Biochemist: The nanobody covers a largely helical surface of a PadR family transcriptional regulator from Bacillales, where hydrophobic side chains lie among lysines and arginines.

The target sequence is: MEFVILGLLLLRDLTQYEIKSILERKVSPFYSASLGSIQAALKKLESGGHADRQEVVQGGRRKLVYAISDEGKRHFLDWMKADVPP

The starting nanobody is: QVQLVESGGGLVQAGGSLRLSCAASGRTDSIDIMGWFRQAPGKERDIVAAILWDGTSTYYADSVKGRFTISRDNAKNTVYLQMNSLKPEDTAVYYCNALLFDGKYPSDLVSWGQGTQVTVSS

In silico complex, binder last:
């Protein structure tokens, strides 16, 4: 789940609800897109310094937007390159 | 497993254009993100552009924004990179890449093509 979310955050900043919406449009039964599993993965990414959480106030309502950090980009790209077999 | 085949590389003068294609086969219904990377001699492989499976989100490296366009034809399982206003610093081997969300192992999650050479002469 964590590298899937990192891949999405590379494309753009997202809320947990936007991440859920993107994953739900995919018919893969392997990635059940519960908010609980998404929240757990985002917490791990944030604590590892790979994603940053920002509070955005819009129309008096607060929402949490996640962005990939520079370390998160390197971590994701290193993970992708580690799977380059001969 | 997903197989990726790049095409469209070649030699072009600065200011010119090329269009790269990446045809996917195999478990193509499992592909979630496709992208283009490039590697210049003596440098690390670096991201150029990426696109979500439904085309709703794209990413471009700052060095190519406004010049390169990634697009996807889901009916053909093909991703394109339209490269305009090419510069000598764009010279590299360009690799197509696919990320699958439903793999259990890292080797099943990421697929790479063999690469296609792009050379931009001054």
């Amino acid at each position: 789940m964590e590298f899937v979310i990192l891949g999405l955050l590379l494309l753009r900043d997202l809320t947990q609800y936007e991440i859920k919406s993107i994953l739900e449009r995919k018919v893969s039964p392997f990635y059940s897109a519960s908010l609980g599993s998404i929240q757990a993965a985002l917490k791990k990414l944030e604590s590892g310094g790979h994603a940053d959480r920002q509070e955005v106030v819009q129309g008096g309502r607060r929402k949490l937007v996640y962005a990939i950090s520079d370390e998160g980009k390197r971590h994701f790209l290193d993970w992708m390159k580690a799977d380059v077999p001969p | 497993q997903v197989q990726l085949v790049e095409s469209g590389g070649g030699l072009v003068q600065a200011g010119g254009s090329l269009r790269l294609s990446c045809a996917a086969s195999g478990r193509t219904d499992s592909i979630d993100i496709m992208g283009w990377f490039r590697q210049a001699p003596g440098k690390e492989r670096d991201i150029v552009a990426a696109i979500l499976w439904d085309g709703t989100s794209t990413y471009y490296a700052d060095s190519v924004k406004g010049r390169f366009t990634i697009s996807r034809d889901n009916a053909k399982n093909t991703v394109y990179l339209q490269m305009n206003s090419l510069k000598p610093e764009d010279t590299a081997v360009y690799y197509c890449n696919a990320l699958l969300f439903d793999g259990k192992y890292p080797s099943d999650l990421v697929s790479w093509g063999q690469g296609t050479q792009v050379t931009v002469s001054s």

How do they meet?

Structural biologist: All structures and effects on binding here are computed rather than measured. Numbering is sequential along each chain, without an antibody scheme. The nanobody's CDR1 and CDR2 loops cover target Leu11, Arg25 and Lys26, CDR3 reaches Val4, Phe76 and Trp79, and the framework meets Leu77, Met80 and Lys81. Each candidate is compared with the parent, the best design so far.

Biochemist: The first candidate changes nanobody Tyr59 to Val, Asn97 to Lys and Asp102 to Tyr. What happens?

Structural biologist: Tyr59 in CDR2 rests against target Leu10 and Leu11. In CDR3, Asn97 grazes target Met80, and Asp102 grazes Ser28, Phe30 and Tyr31. Predicted affinity decreases. The candidate cannot be placed reliably on the target, so contacts cannot identify the responsible substitution.

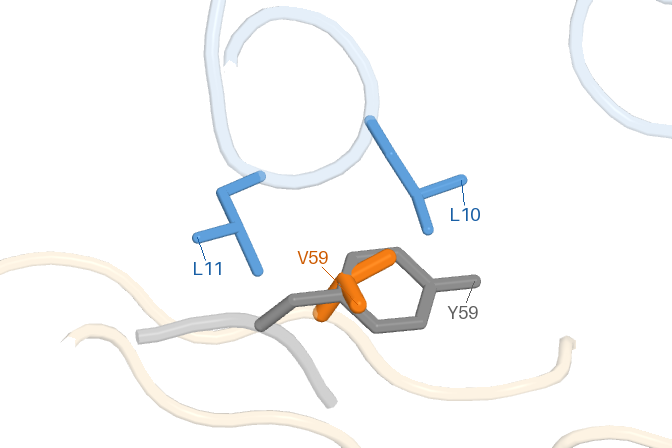
Tyr59 to Val beside target Leu10 and Leu11, with the old side chain gray, the new one orange and target residues blue. Each close-up shows one of several predicted models, with close polar atoms joined by dashes; the discussion ignores those that don't recur across predictions.

Biochemist: What about Asp32 to Lys, Ile51 to Val and Leu99 to Phe?

Structural biologist: Asp32 in CDR1 forms a salt bridge with target Lys26, Ile51 in CDR2 brushes Leu11, and Leu99 in CDR3 lies against Phe76 and Trp79. Computed binding goes down sharply, leaving no trustworthy arrangement. Repulsion between lysines and crowding by phenylalanine are both plausible.

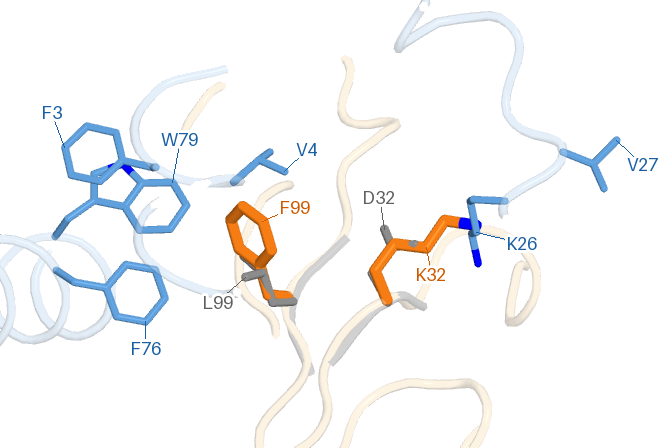
Leu99 to Phe and Asp32 to Lys, overlaid on the parent's pose, with target Lys26, Phe76 and Trp79.

Biochemist: And Asp32 to Asn alone?

Structural biologist: This removes the charge that pairs with target Lys26. Predicted binding is improved, and the candidate becomes the parent. Asn32 only skims target Ile22 and Leu23, while nanobody Ile33 gains contact with Leu8 and Phe101 with Met1. Framework Arg45 loses its backbone hydrogen bond to target Lys81. A neutral side chain may be easier to bury beside these hydrophobic residues.

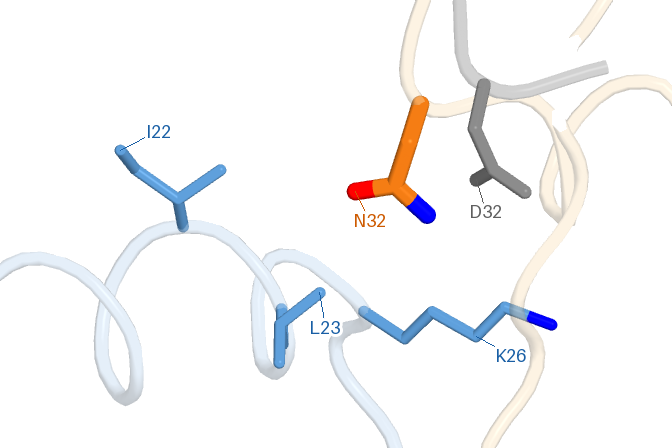
Asp32 to Asn with target Ile22, Leu23 and Lys26.

Biochemist: With Asn32 in place, how do Leu52 to Glu, Trp53 to Tyr and Leu99 to Met fare?

Structural biologist: In CDR2, Leu52 contacts target Leu11 and Ile22, and Trp53 contacts Arg25. Leu99 meets target Val4, Phe76 and Trp79. Predicted binding is much weaker. Glu52 trades target Ile22 for a salt bridge with Arg12, Tyr53 finds no lasting partner, and Met99 trades Trp79 for Gly7. Lost packing at any of these sites could contribute.

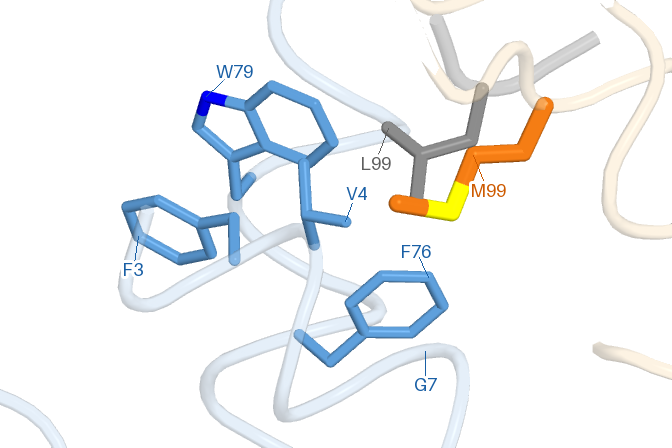
Leu99 to Met with target Val4, Gly7, Phe76 and Trp79.

Biochemist: What does Tyr59 to Gly do?

Structural biologist: The parent's tyrosine leans on target Leu10. The substitution is predicted to be strongly deleterious. No dependable placement emerges, but glycine removes the whole side chain, which probably costs packing and may loosen the backbone.

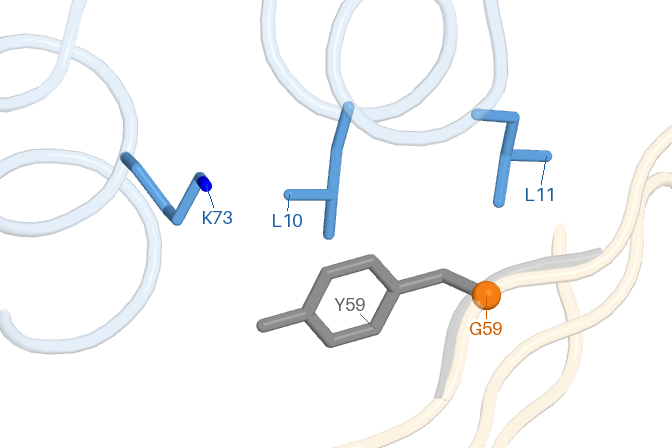
Tyr59 to Gly, overlaid on the parent's pose, with target Leu10, Leu11 and Lys73.

Biochemist: Suppose we combine Trp53 to Glu, Leu99 to Trp and Asp108 to Lys?

Structural biologist: Trp53 touches target Arg25, and Leu99 sits among Val4, Phe76 and Trp79. Asp108 in CDR3 hydrogen-bonds to the backbone of target Met1, Phe3 and Val4, and contacts Trp79. Predicted affinity decreases greatly, and the new contacts are uncertain. Backbone NH groups at the start of a helix generally favor a carboxylate over lysine, though the other substitutions may matter as much.

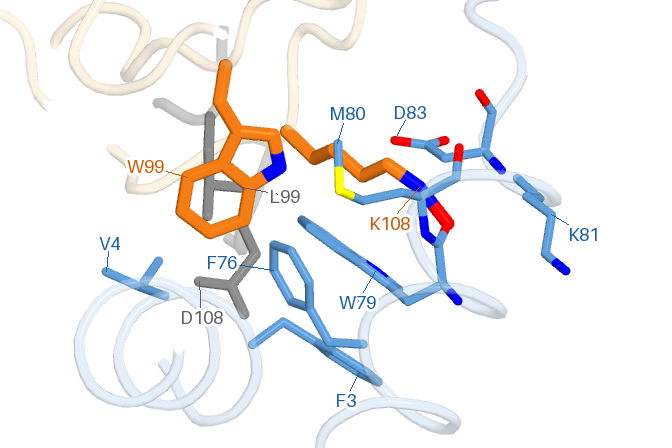
Leu99 to Trp and Asp108 to Lys with target Phe3, Val4, Phe76 and Trp79.

Biochemist: How about Leu52 to Asp?

Structural biologist: Leu52 spans target Leu11 and Ile22. Predicted binding is greatly reduced. Asp52 keeps target Leu11 and forms a salt bridge with Arg12, but loses Ile22, while nanobody Trp53 shifts from Arg25 to Ile22. The ion pair apparently cannot repay the cost of putting charge on a hydrophobic patch.

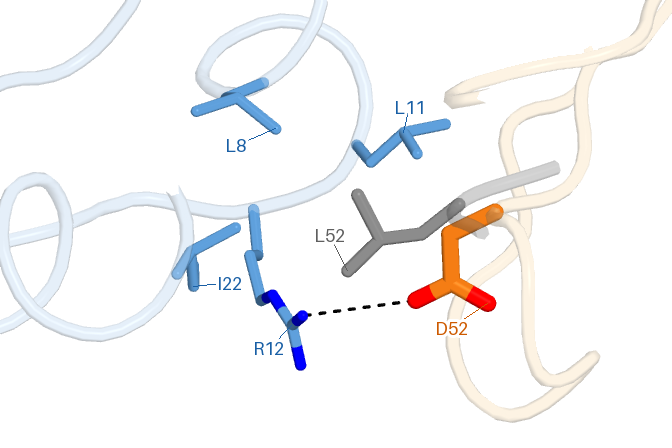
Leu52 to Asp with target Leu8, Leu11, Arg12 and Ile22.

Biochemist: And Tyr59 to Leu?

Structural biologist: An aliphatic side chain replaces the ring lying against target Leu10. Computed binding goes down steeply. Leu59 reaches both target Leu10 and Leu11, and nanobody Phe101 loses Met1, which hardly explains so large a drop. Taken with the glycine and valine candidates, this suggests that tyrosine's shape or hydroxyl matters.

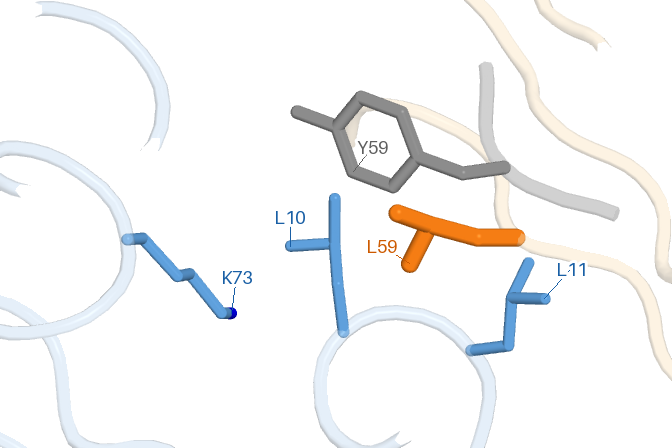
Tyr59 to Leu with target Leu10, Leu11 and Lys73.

Biochemist: What comes of Asn32 to Gln, Ile51 to Gln and Leu99 to Phe?

Structural biologist: Asn32 lightly contacts target Ile22 and Leu23, Ile51 brushes Leu11, and Leu99 nestles against Val4, Phe76 and Trp79. Predicted binding is far weaker, with no reliable geometry to inspect. Both candidates containing Phe99 fare badly, hinting at crowding, but neither isolates it.

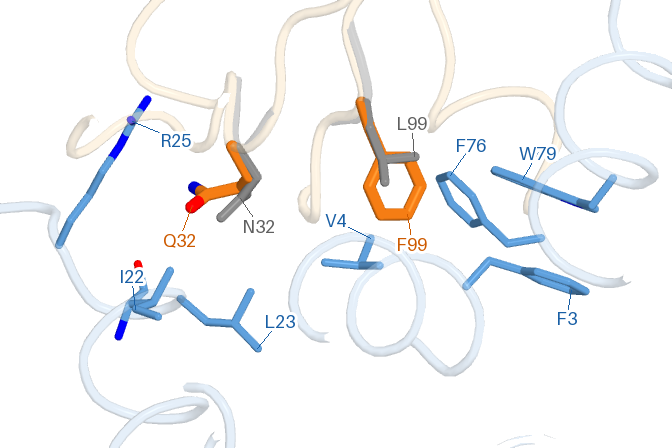
Leu99 to Phe and Asn32 to Gln, overlaid on the parent's pose, with target Ile22, Leu23, Phe76 and Trp79.

Biochemist: What about Asp29 to Tyr, in CDR1?

Structural biologist: Asp29 has only glancing contact with target Lys26. The substitution is predicted to be neutral, and the parent stays. Tyr29 makes the same marginal contact, so this side chain probably contributes little.

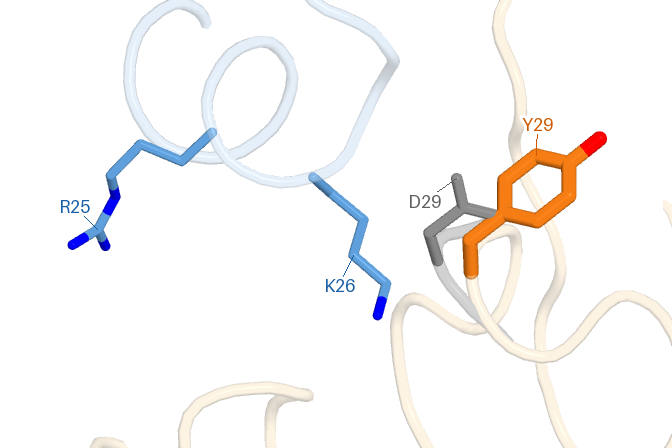
Asp29 to Tyr with target Arg25 and Lys26.

Biochemist: And Asp29 to Glu with Leu52 to Gln and Leu100 to Met?

Structural biologist: Asp29 grazes target Lys26, Leu52 covers Leu11 and Ile22, and Leu100 in CDR3 just reaches Val4. Predicted affinity decreases. Glu29 and Met100 remain peripheral, while Gln52 only skims target Leu8, Leu11 and Ile22. Nanobody Trp53 loses Arg25, and Phe101 exchanges Met1 and Val4 for Lys26. Poorer packing at position 52 would fit the other polar replacements there, though it is not isolated here.

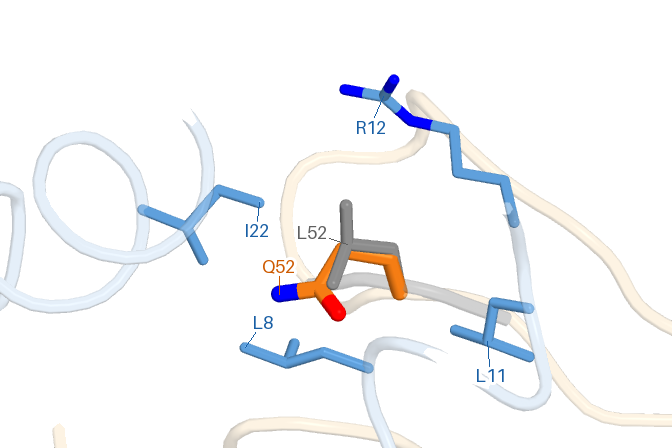
Leu52 to Gln with target Leu8, Leu11, Arg12 and Ile22.

Biochemist: What happens with Leu99 to Arg?

Structural biologist: The leucine occupies the patch formed by target Val4, Phe76 and Trp79. Predicted binding is severely reduced. The candidate has no convincing placement, but burying a long, charged side chain among those nonpolar groups is likely to be costly.

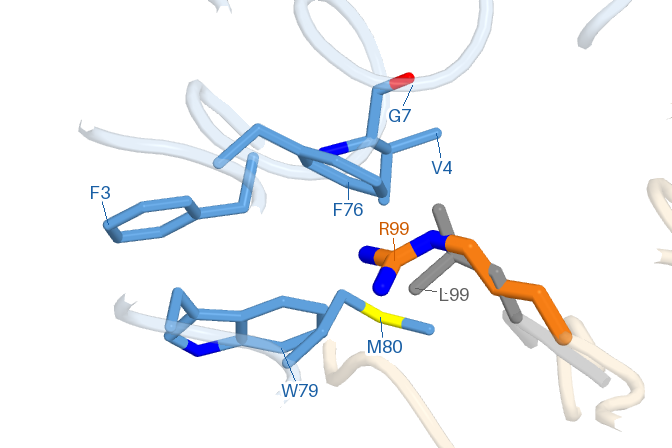
Leu99 to Arg with target Val4, Phe76, Trp79 and Met80.

Biochemist: How does nanobody Ile31 to Leu compare?

Structural biologist: In the parent, this CDR1 residue has no persistent contact with the target. Computed binding goes down. Leu31 gains a backbone hydrogen bond to target Lys26, and Arg45 regains its bond to Lys81, but nanobody Phe101 loses Met1 and Trp112 loses packing against Met80. The cause is unclear and may be indirect.

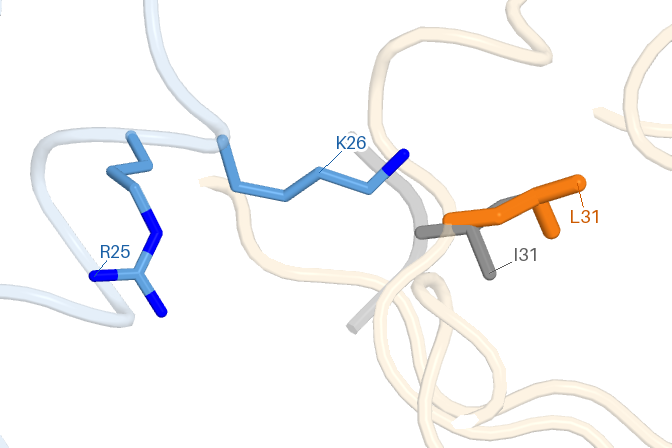
Ile31 to Leu with target Arg25 and Lys26.

Biochemist: And Ile33 to Leu, in the same loop?

Structural biologist: Ile33 fits against target Gly7, Leu8 and Leu11. This substitution is predicted to be deleterious. Leu33 retains target Gly7 and Leu11 but loses Leu8, and nanobody Phe101 again loses Met1. Because the two side chains are isomers, the position of the branch probably determines the fit.

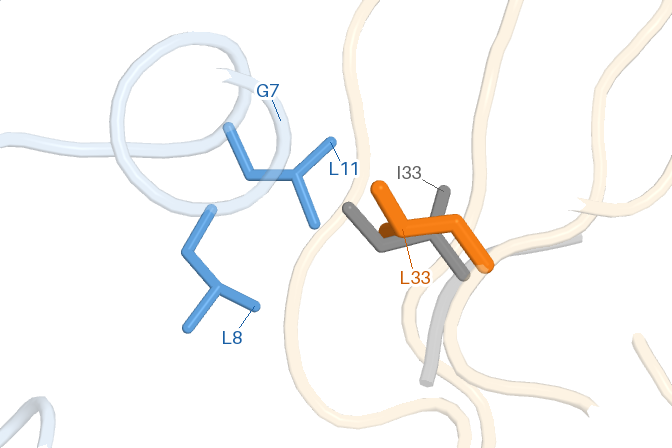
Ile33 to Leu with target Gly7, Leu8 and Leu11.

Biochemist: What about Gly103 to Trp, in CDR3?

Structural biologist: Gly103 makes no consistent contact with the target. Predicted affinity increases, making this candidate the parent. Trp103 lies against target Leu23, Tyr31 and Ala33, while nanobody Phe101 gives up Leu23. The indole probably helps by covering hydrophobic surface that glycine cannot reach.

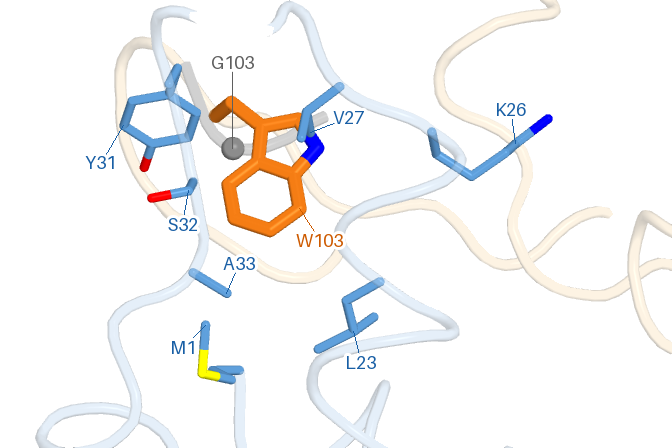
Gly103 to Trp with target Leu23, Tyr31 and Ala33.

Biochemist: On that parent, what do Ile31 to Glu, Asn32 to Leu and Asp108 to Glu do?

Structural biologist: Here Ile31 makes a backbone hydrogen bond to target Lys26, Asn32 contacts Val4, and Asp108 hydrogen-bonds to the target backbone from Met1 through Val4. Predicted binding is stronger, and all three carry forward. Glu31 and Glu108 preserve those bonds, while Leu32 adds target Leu23. Framework Arg45 and Trp112 gain hydrogen bonds to target Lys81 and Met80, although Leu99 loses Val4 and Phe101 loses Met1. Leucine plausibly suits its nonpolar surroundings, but no single substitution can take the credit.

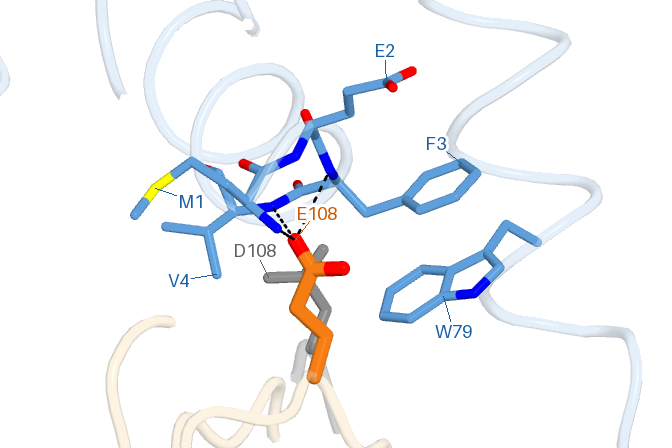
Asp108 to Glu with target Met1, Glu2, Phe3, Val4 and Trp79.

Biochemist: And Ala50 to Met, in CDR2?

Structural biologist: Ala50 scarcely reaches target Leu11. Predicted binding is essentially unchanged, so alanine stays. Met50 brushes target Leu10, Leu11, Phe76 and Met80, while nanobody Phe37 gains contact with Lys81 and Tyr59 with Lys73. These additions may be too superficial to matter.

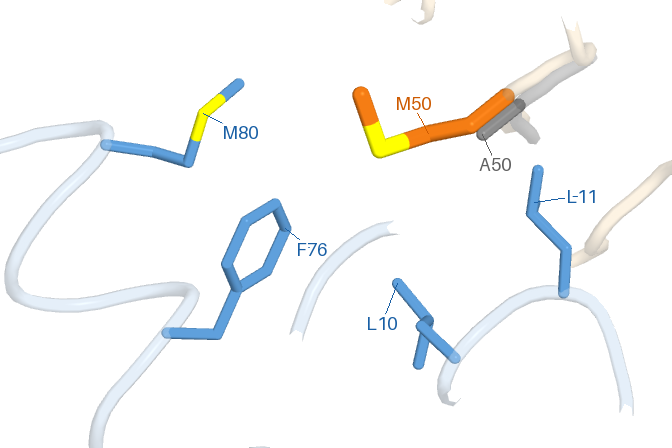
Ala50 to Met with target Leu10, Leu11, Phe76 and Met80.

Biochemist: Which design is best overall?

Structural biologist: It carries Ile31 to Glu, Asp32 to Leu by way of Asn, Gly103 to Trp and Asp108 to Glu. Its predicted binding is far stronger than the starting nanobody's, and its interface is modelled with confidence.

Its sequence is: QVQLVESGGGLVQAGGSLRLSCAASGRTDSELIMGWFRQAPGKERDIVAAILWDGTSTYYADSVKGRFTISRDNAKNTVYLQMNSLKPEDTAVYYCNALLFDWKYPSELVSWGQGTQVTVSS

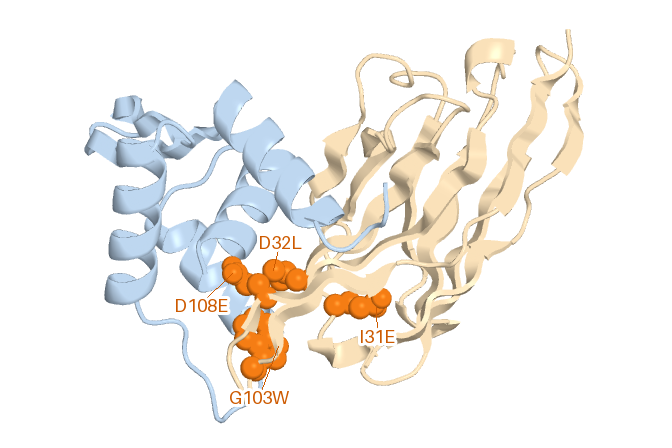
The final complex, with the target pale blue, the nanobody pale orange and side chains that differ from the start as orange spheres.

Biochemist: So what does this target want from a binder?

Structural biologist: The predictions favor closely fitted hydrophobic side chains: Ile33 against target Gly7, Leu8 and Leu11; Leu52 against Leu11 and Ile22; Leu99 against Phe76 and Trp79; and Trp103 against Leu23 and Tyr31. They also favor tyrosine at 59, which in the final model covers target Leu10 and hydrogen-bonds to Lys73.

The preferred designs have uncharged Asn or Leu at 32, and Asp or Glu at 108 facing the target's N-terminal backbone. They retain Trp53 beside target Arg25. Nanobody Phe37, Ile47, Phe101, Val110 and Trp112 supply further packing, though no candidate varies them, while positions 29 and 50 show some tolerance.

The predictions argue against charge at 52 or 99, even when a salt bridge forms at 52, and against leucine at 31, 33 or 59. More tentatively, since these appear only in combinations, they disfavor aromatic residues at 99 and lysine at 32 or 108.